# Reading a nanobody interface one swap at a time

The target was a large polyvalent protein-associated domain-containing protein from an Oscillospiraceae bacterium, possibly just one domain of it: MTFPKILDGARVLYYTQQDYYGTVRYTTGEIAEYIRYLVICKYEKDAQYYLFGCNAEYEVVSDFPSVSVEQCMLIAENSYERDVSWIAMN

The starting binder was a 119-residue nanobody: QVQLAETGGGLVQPGGARTLSCAASESISRFSILGWYRQAPGKPRELVAEIFRNGAELYGDSLKGRFTISRDNAANTVNLQMNNLAPEDTALYYCNALLFDGGKAREYWGQGTQVTVSS

The predicted pose of the binder on its target:
Amino acid sequence: MTFPKILDGARVLYYTQQDYYGTVRYTTGEIAEYIRYLVICKYEKDAQYYLFGCNAEYEVVSDFPSVSVEQCMLIAENSYERDVSWIAMN
Amino acid sequence: QVQLAETGGGLVQPGGARTLSCAASESISRFSILGWYRQAPGKPRELVAEIFRNGAELYGDSLKGRFTISRDNAANTVNLQMNNLAPEDTALYYCNALLFDGGKAREYWGQGTQVTVSS
Repeated sequence: MTFPKILDGARVLYYTQQDYYGTVRYTTGEIAEYIRYLVICKYEKDAQYYLFGCNAEYEVVSDFPSVSVEQCMLIAENSYERDVSWIAMN
Repeated sequence: QVQLAETGGGLVQPGGARTLSCAASESISRFSILGWYRQAPGKPRELVAEIFRNGAELYGDSLKGRFTISRDNAANTVNLQMNNLAPEDTALYYCNALLFDGGKAREYWGQGTQVTVSS
């Protein structure tokens, strides 16, 4: 209920509960960000979907374009260290 | 750098079958996603099939049942079995791989192999 309906200008279709899904690292190997949410979004004028990784402040720190919601979900399930459970945004 | 090489294209009769193979320069177990896309002249590139690290498969619309993706770990290839081919399946078929561990994604494409179904 409290998750944002818009992220980085894109409409949120699905999101996860807060957890530690993964990290974004500098080329040195040092952790730059923690991915605390996974989000599937759509920009109004873009044909693609996006799988976003967000920090605890709802800032987008990674993105992956995709052809469908199903592809986004499969990418997430095969790319992160935690089980992924999706919550549909109404 | 990862290199992907497709084989198995060529001319096929309508109703025929063909297997495409994609060999990778690194172990295929490293990729989150291995798959096939195709592009016919004048059309956008479209998803044909993908296989994920956990074994899940995803197919383009109307292709499930006719096309089957699989891994061959011994040969280090990802294969596409195509059955009941029709002229509308004529396209340049590309192997695709995504190397991804939750941080940075690196995407690789082959040069493509032509499949032509005679009319």

All structures and outcomes here are unverified predictions, computed rather than measured. Numbering runs sequentially along each chain, not by an antibody scheme.

The site centred on a target helix carrying E70, Q71, L74, I75, N78 and S79, together with Y80 in a loop and F64 on a strand. The binder's framework residues Y37 and E50 hydrogen-bonded to Q71. CDR1 touched I75, CDR2 lay along the helix with backbone hydrogen bonds to N78, and CDR3 reached F64, I75, S79 and Y80.

## 1. A105F

The binder's A105, in CDR3, touched only the target's F64. Relative to the starting design, phenylalanine made a far better predicted binder, and the swap was kept.

The ring reached the target's F64, I75, S79 and Y80, probably filling a largely hydrophobic space that a methyl group had left open. Elsewhere, binder S32 gained a hydrogen bond to target S79, and binder R53 and L98 settled against N78 and I75, respectively.

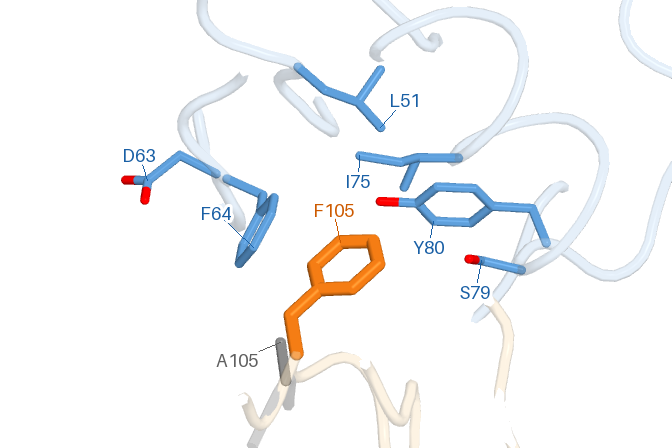
A105F, with the old side chain in gray, the new one in orange and target residues, including F64, I75, S79 and Y80, in blue. Throughout, dashed lines are the polar contacts of just the one model drawn; the text counts only contacts that most of the models share.

## 2. F52V

F52, in the binder's CDR2, rested on L74, I75 and N78 of the target helix. The prediction for valine was a large loss, so F52 stayed.

Valine no longer reached I75, and the target's N78 lost its contact with binder S32 and its hydrogen bond to the R53 backbone. The shorter side chain apparently gave up packing and offered nothing in return.

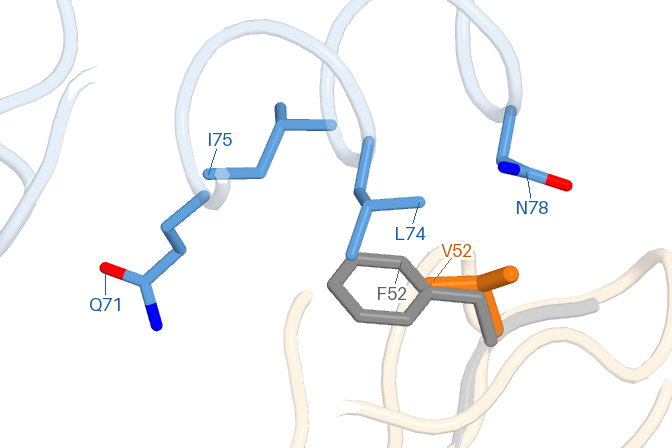
F52V beside target L74, I75 and N78.

## 3. E50S

The binder's E50 hydrogen-bonded to the target's Q71. With serine there, modelled binding fell below that of the best design so far, and the mutant was dropped.

Serine only grazed Q71. Its hydroxyl can form hydrogen bonds, but presumably sat too close to the backbone to span this gap.

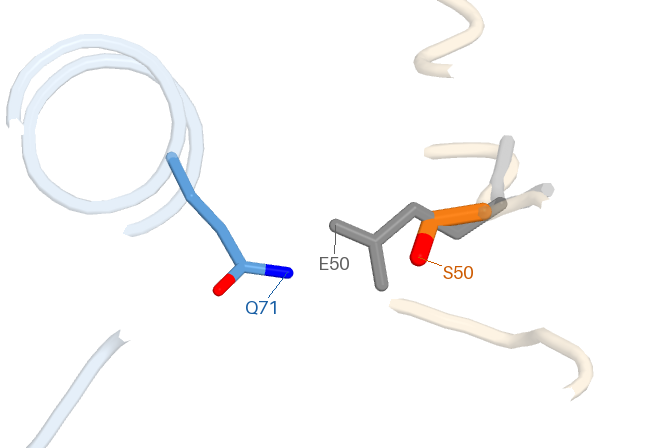
E50S and target Q71.

## 4. F105R

The binder's F105 lay against the target's F64, I75, S79 and Y80. The arginine mutant's affinity was estimated to be far lower, and it was discarded.

Arginine touched F64 and P65, abandoning the rest of the patch. Binder F100 picked up F64, but S32 lost its hydrogen bonds to target N78 and S79. A flexible, charged side chain seemed poorly suited to this greasy space.

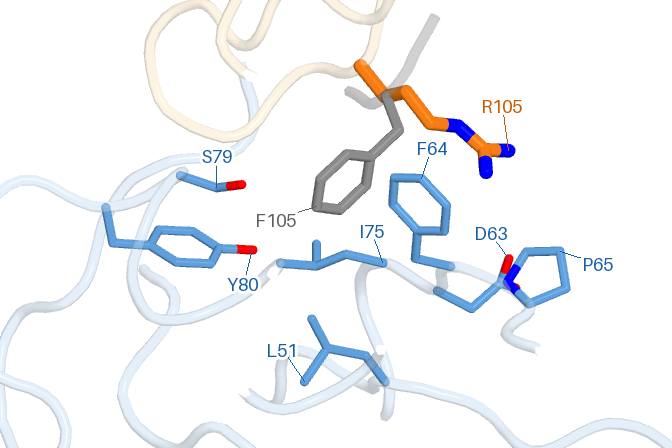
F105R among target F64, P65, I75, S79 and Y80.

## 5. F100L

F100, in the binder's CDR3, now contacted the target's S79 and Y80. Leucine was predicted to be favorable, and joined F105 in the best design so far.

It kept the same partners. Binder K104 gained a hydrogen bond to the backbone of target V61, while binder S32 stopped packing against N78. The smaller side chain may have let CDR3 settle closer to the target.

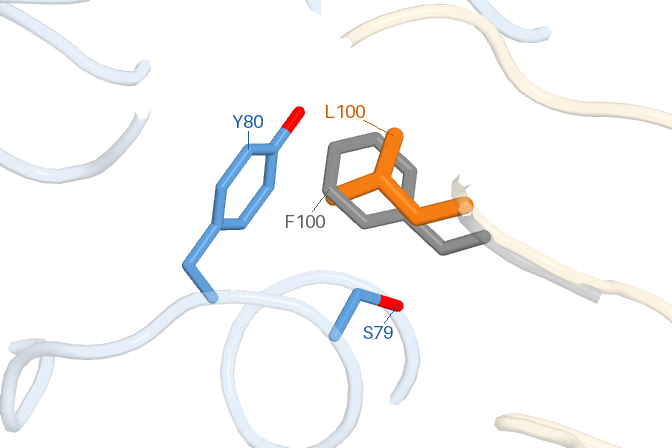
F100L next to target S79 and Y80.

## 6. F52D

This swap put aspartate in place of the binder ring covering target L74, I75 and N78. It made a much poorer predicted binder and was rejected.

The model found no reliable pose, leaving no contacts to interpret. Plausibly, a negative charge was unwelcome against hydrophobic side chains and near the target's E77.

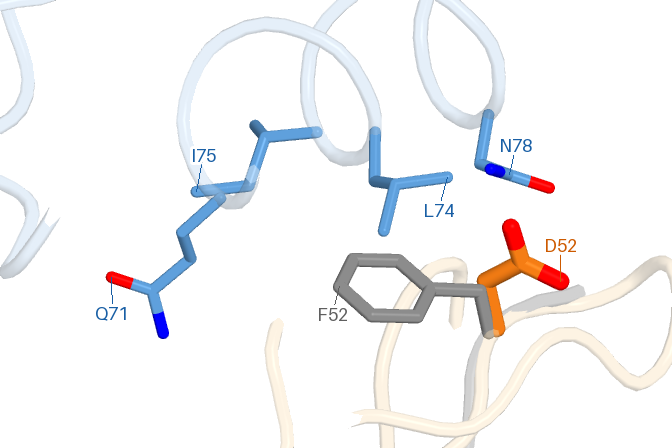
F52D laid onto the earlier design's pose, with target L74, I75, E77's neighbour N78 and Q71.

## 7. G102Y

The binder's G102, in CDR3, made a backbone-to-backbone hydrogen bond with R25 on a target strand. The computed verdict on tyrosine was essentially no change, and glycine stayed.

Tyrosine preserved that bond and lay against target R25 and T27, but binder G103 lost its backbone bond to target T23. The gain and loss may have cancelled.

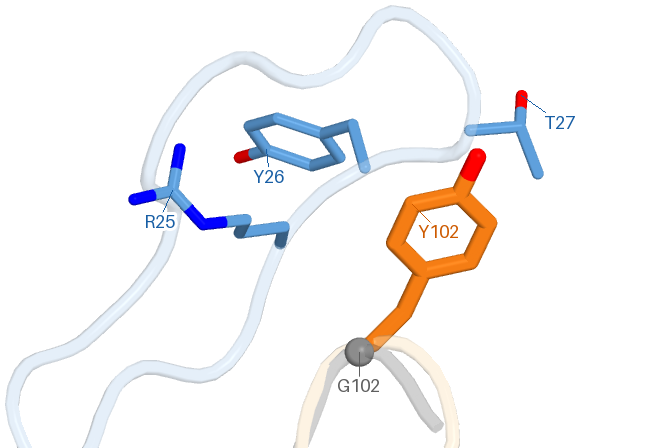
G102Y alongside target R25, Y26 and T27.

## 8. F52N

Here asparagine replaced the binder's F52, with its contacts to target L74, I75 and N78. Modelled binding was about level with the best design so far, which kept its phenylalanine.

Asparagine packed against L74 and hydrogen-bonded to its backbone and to target E77. Binder N54 also bonded to E77, Y37 bonded to Q71, and I33 touched L74, while binder S32, R53 and N54 lost hydrogen bonds to N78. Unlike aspartate, the neutral amide can donate hydrogen bonds, which probably allowed an alternative polar arrangement.

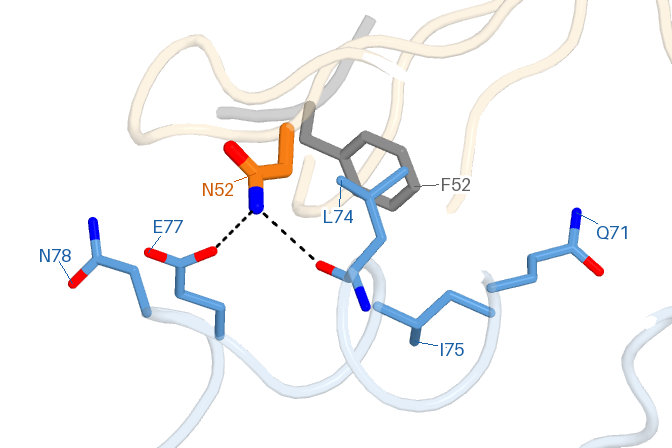
F52N with target L74, I75, E77 and N78.

## 9. L98M

L98, in the binder's CDR3, sat against the target's F64 and I75. Affinity was estimated to be lower with methionine, so leucine remained.

Methionine touched the same residues, so the contacts did not explain the loss. Its more flexible chain may have cost more to hold in place.

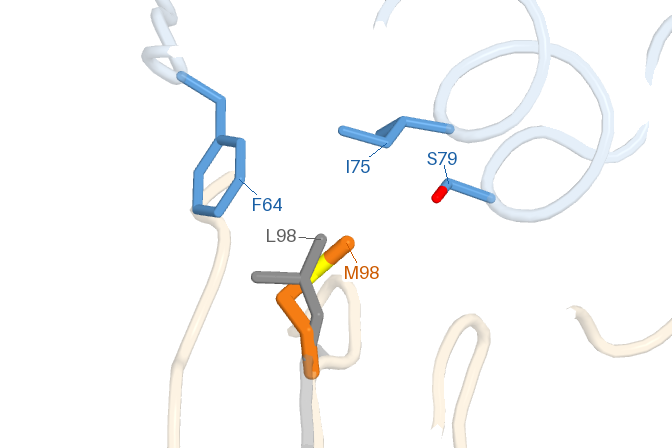
L98M near target F64 and I75.

## 10. F105E

The binder's F105, by now touching target L51 as well as F64, I75, S79 and Y80, was swapped for glutamate. The predicted effect was strongly unfavorable, and the swap was not kept.

No dependable pose emerged. Burying a carboxylate among these mostly nonpolar residues would probably cost hydration with little compensation.

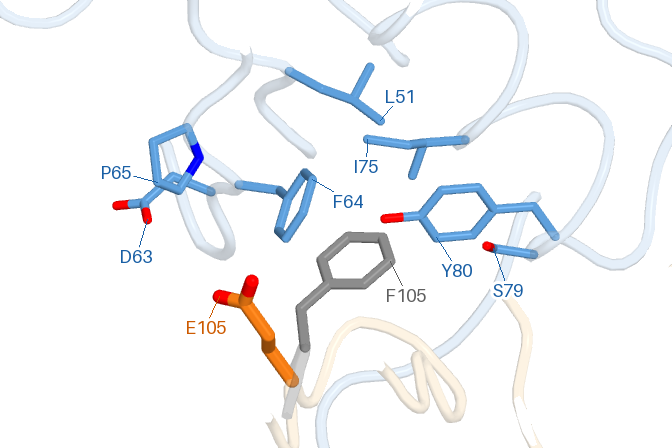
F105E with target L51, F64, I75, S79 and Y80.

## 11. F105M

Methionine next replaced the binder's F105 in the patch spanning target L51, F64, I75, S79 and Y80. This made a far poorer predicted binder than the best design so far, and was set aside.

Methionine retained F64, I75 and Y80 but missed L51 and S79. Binder G103 and K104 lost their hydrogen bonds to target T23 and V61, although Y37 gained one to Q71. Hydrophobicity alone was apparently insufficient without the ring's breadth and rigidity.

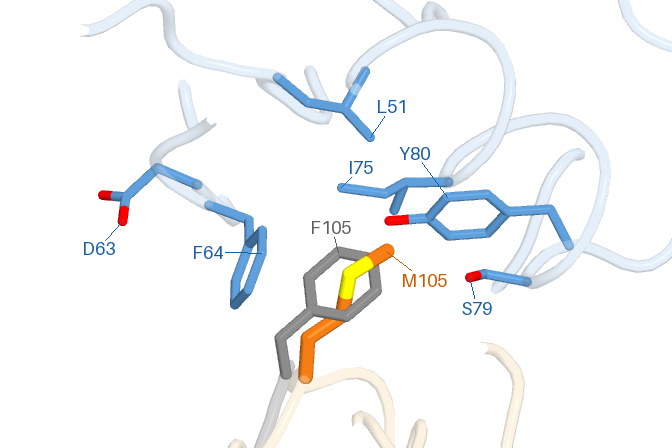
F105M among target L51, F64, I75, S79 and Y80.

## 12. A56Q

A56, in the binder's CDR2, just brushed the target's L74. The prediction for glutamine was no real change, and alanine was retained.

Glutamine did pack against L74, but extra contact at what was probably the rim of the interface seemed to count for little.

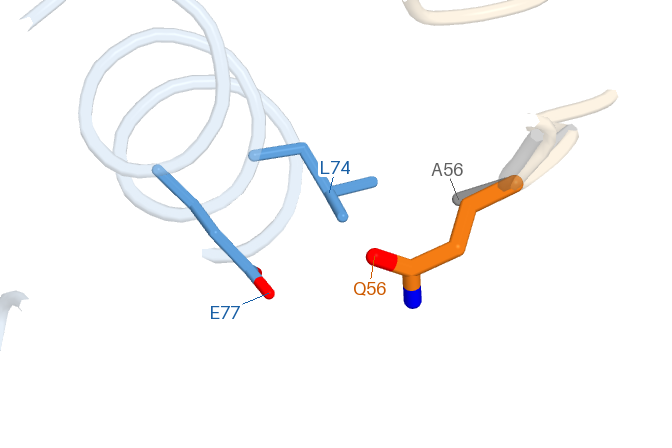
A56Q beside target L74 and E77.

## 13. L98F

This mutant exchanged the binder's L98, against target F64 and I75, for phenylalanine. Computed binding fell far below that of the best design so far, and L98 stayed.

The ring kept F64 but lost I75. Binder F105 also came away from target L51, E107 from F64, and K104 from its hydrogen bond to V61. The added bulk probably crowded CDR3 out of position.

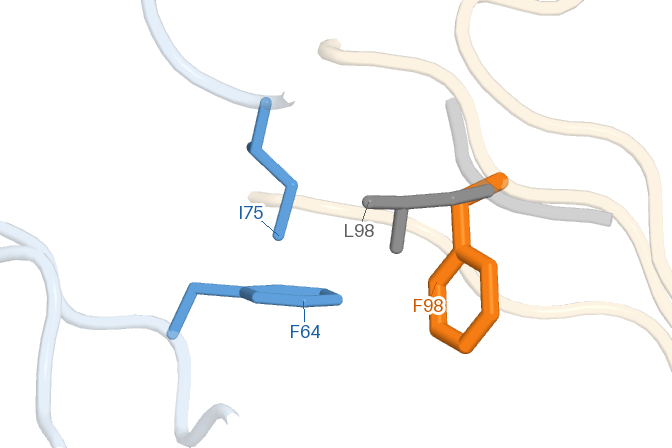
L98F against target F64 and I75.

## 14. E50T

Threonine replaced the binder's E50, the hydrogen-bond partner of target Q71. The mutant's estimated affinity was lower, and it went no further.

Threonine made no lasting contact with the target. Like serine, it was probably too short to reach Q71 usefully.

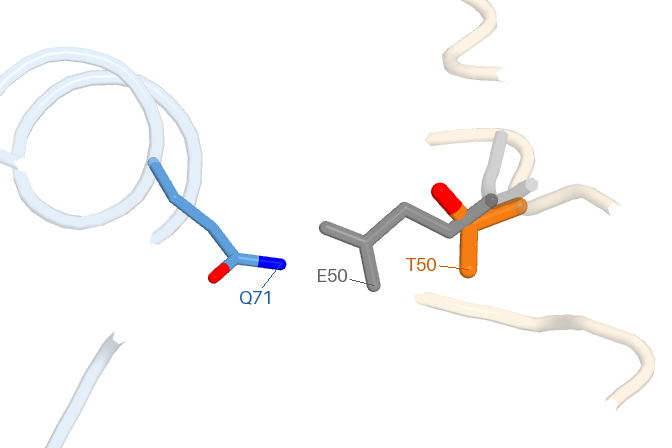
E50T and target Q71.

## 15. E107R

E107, in the binder's CDR3, leaned on the target's F64. Reversing its charge with arginine was predicted to be unfavorable, so glutamate was kept.

Arginine still leaned on F64, and the contacts left the loss unexplained.

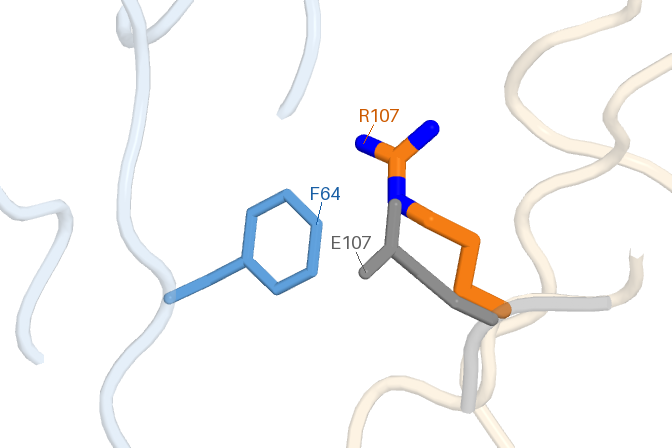
E107R next to target F64.

## 16. F52W

Tryptophan took over from the binder's F52 above target L74, I75 and N78. It made a much worse predicted binder and was dropped.

The model could not place this mutant convincingly. The larger ring system may not have fitted between CDR2 and the helix.

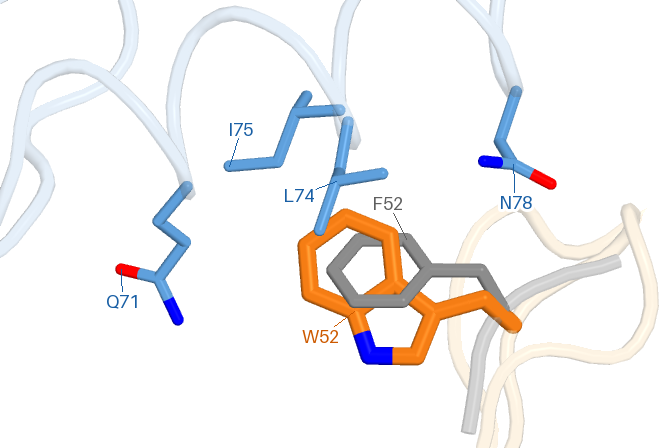
F52W with target L74, I75 and N78.

## 17. F105S

Serine replaced the binder's F105, the ring contacting target L51, F64, I75, S79 and Y80. The computed result was a large loss, and F105 remained.

There was no trustworthy pose. A small polar side chain would presumably leave the hydrophobic space unfilled.

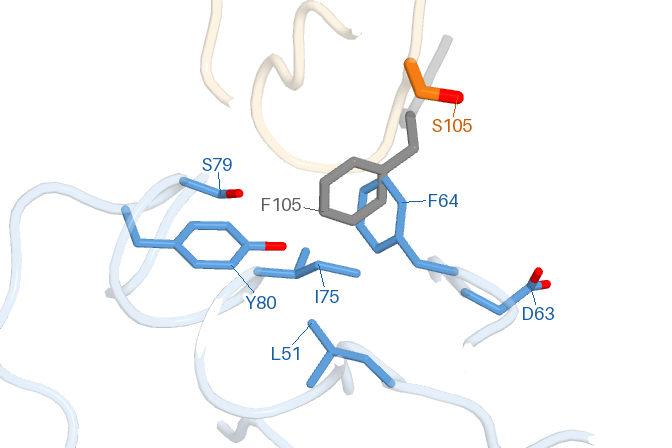
F105S with target L51, F64, I75, S79 and Y80.

## 18. E50Y

The binder's E50, bonded to target Q71, was swapped for tyrosine. Modelled binding was far weaker than for the best design so far, and the mutant was rejected.

Tyrosine scarcely met Q71. Binder L58 lost target E70 and Q71, and binder S32 lost its bond to the N78 backbone. The ring seemed to disturb its neighbours as well as forfeiting the hydrogen bond.

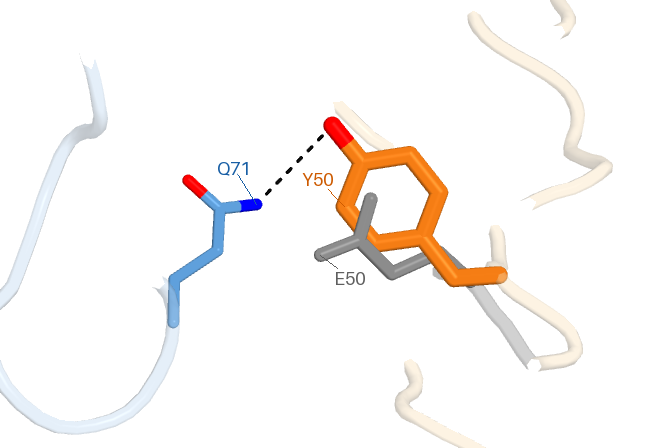
E50Y and target Q71.

## 19. G102N

Asparagine replaced the binder's G102, whose backbone paired with that of target R25. Affinity was estimated to be higher than for the best design so far, and the swap was kept.

Asparagine packed against target V24 and R25 and hydrogen-bonded to the R25 backbone. Binder G103 lost its bond to target T23, as it had with tyrosine, but this time gained one to S62. The compact polar side chain probably suited the strand while allowing that replacement bond.

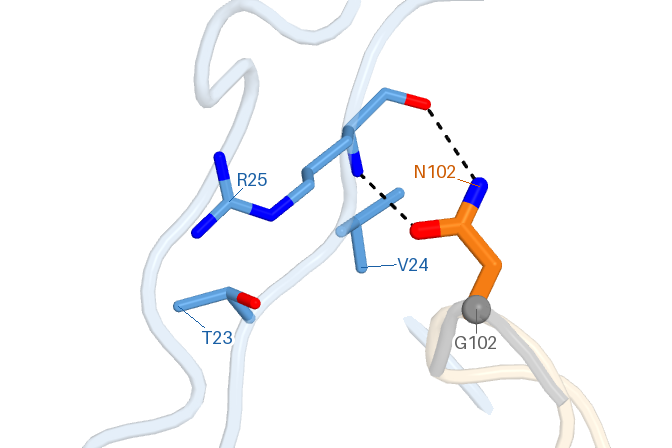
G102N alongside target T23, V24 and R25.

## The final design

The best design overall carried A105F, F100L and G102N, all in CDR3. It was predicted to bind far better than the start, with a confidently modelled interface.

Its sequence was: QVQLAETGGGLVQPGGARTLSCAASESISRFSILGWYRQAPGKPRELVAEIFRNGAELYGDSLKGRFTISRDNAANTVNLQMNNLAPEDTALYYCNALLLDNGKFREYWGQGTQVTVSS

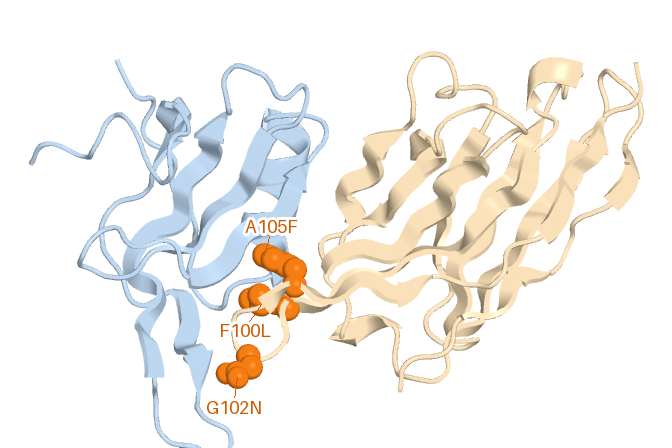
The final complex, with the target in pale blue, the binder in pale orange and the side chains that differ from the start as orange spheres.

## What this target wants

Above all, the predictions favored phenylalanine at binder position 105, filling the patch formed by target L51, F64, I75, S79 and Y80. Small, charged and flexible alternatives all fared far worse. Around it they preferred leucine at binder 98, against F64 and I75, and at 100, against S79 and Y80. Phenylalanine did worse at both, so more aromatic bulk was no general recipe.

Along the target helix, the predictions favored glutamate at binder 50 to reach Q71, over serine, threonine or tyrosine. Binder 52 worked with phenylalanine for packing or, about equally, asparagine for hydrogen bonding, while valine, aspartate and tryptophan were choices to avoid. Binder S32, R53 and N54 supplied hydrogen bonds around target N78, though none was swapped directly.

At the margins, the predictions favored asparagine at binder 102, against target V24 and R25, and glutamate over arginine at 107. Added packing alone, from tyrosine at 102 or glutamine at 56, brought no expected gain.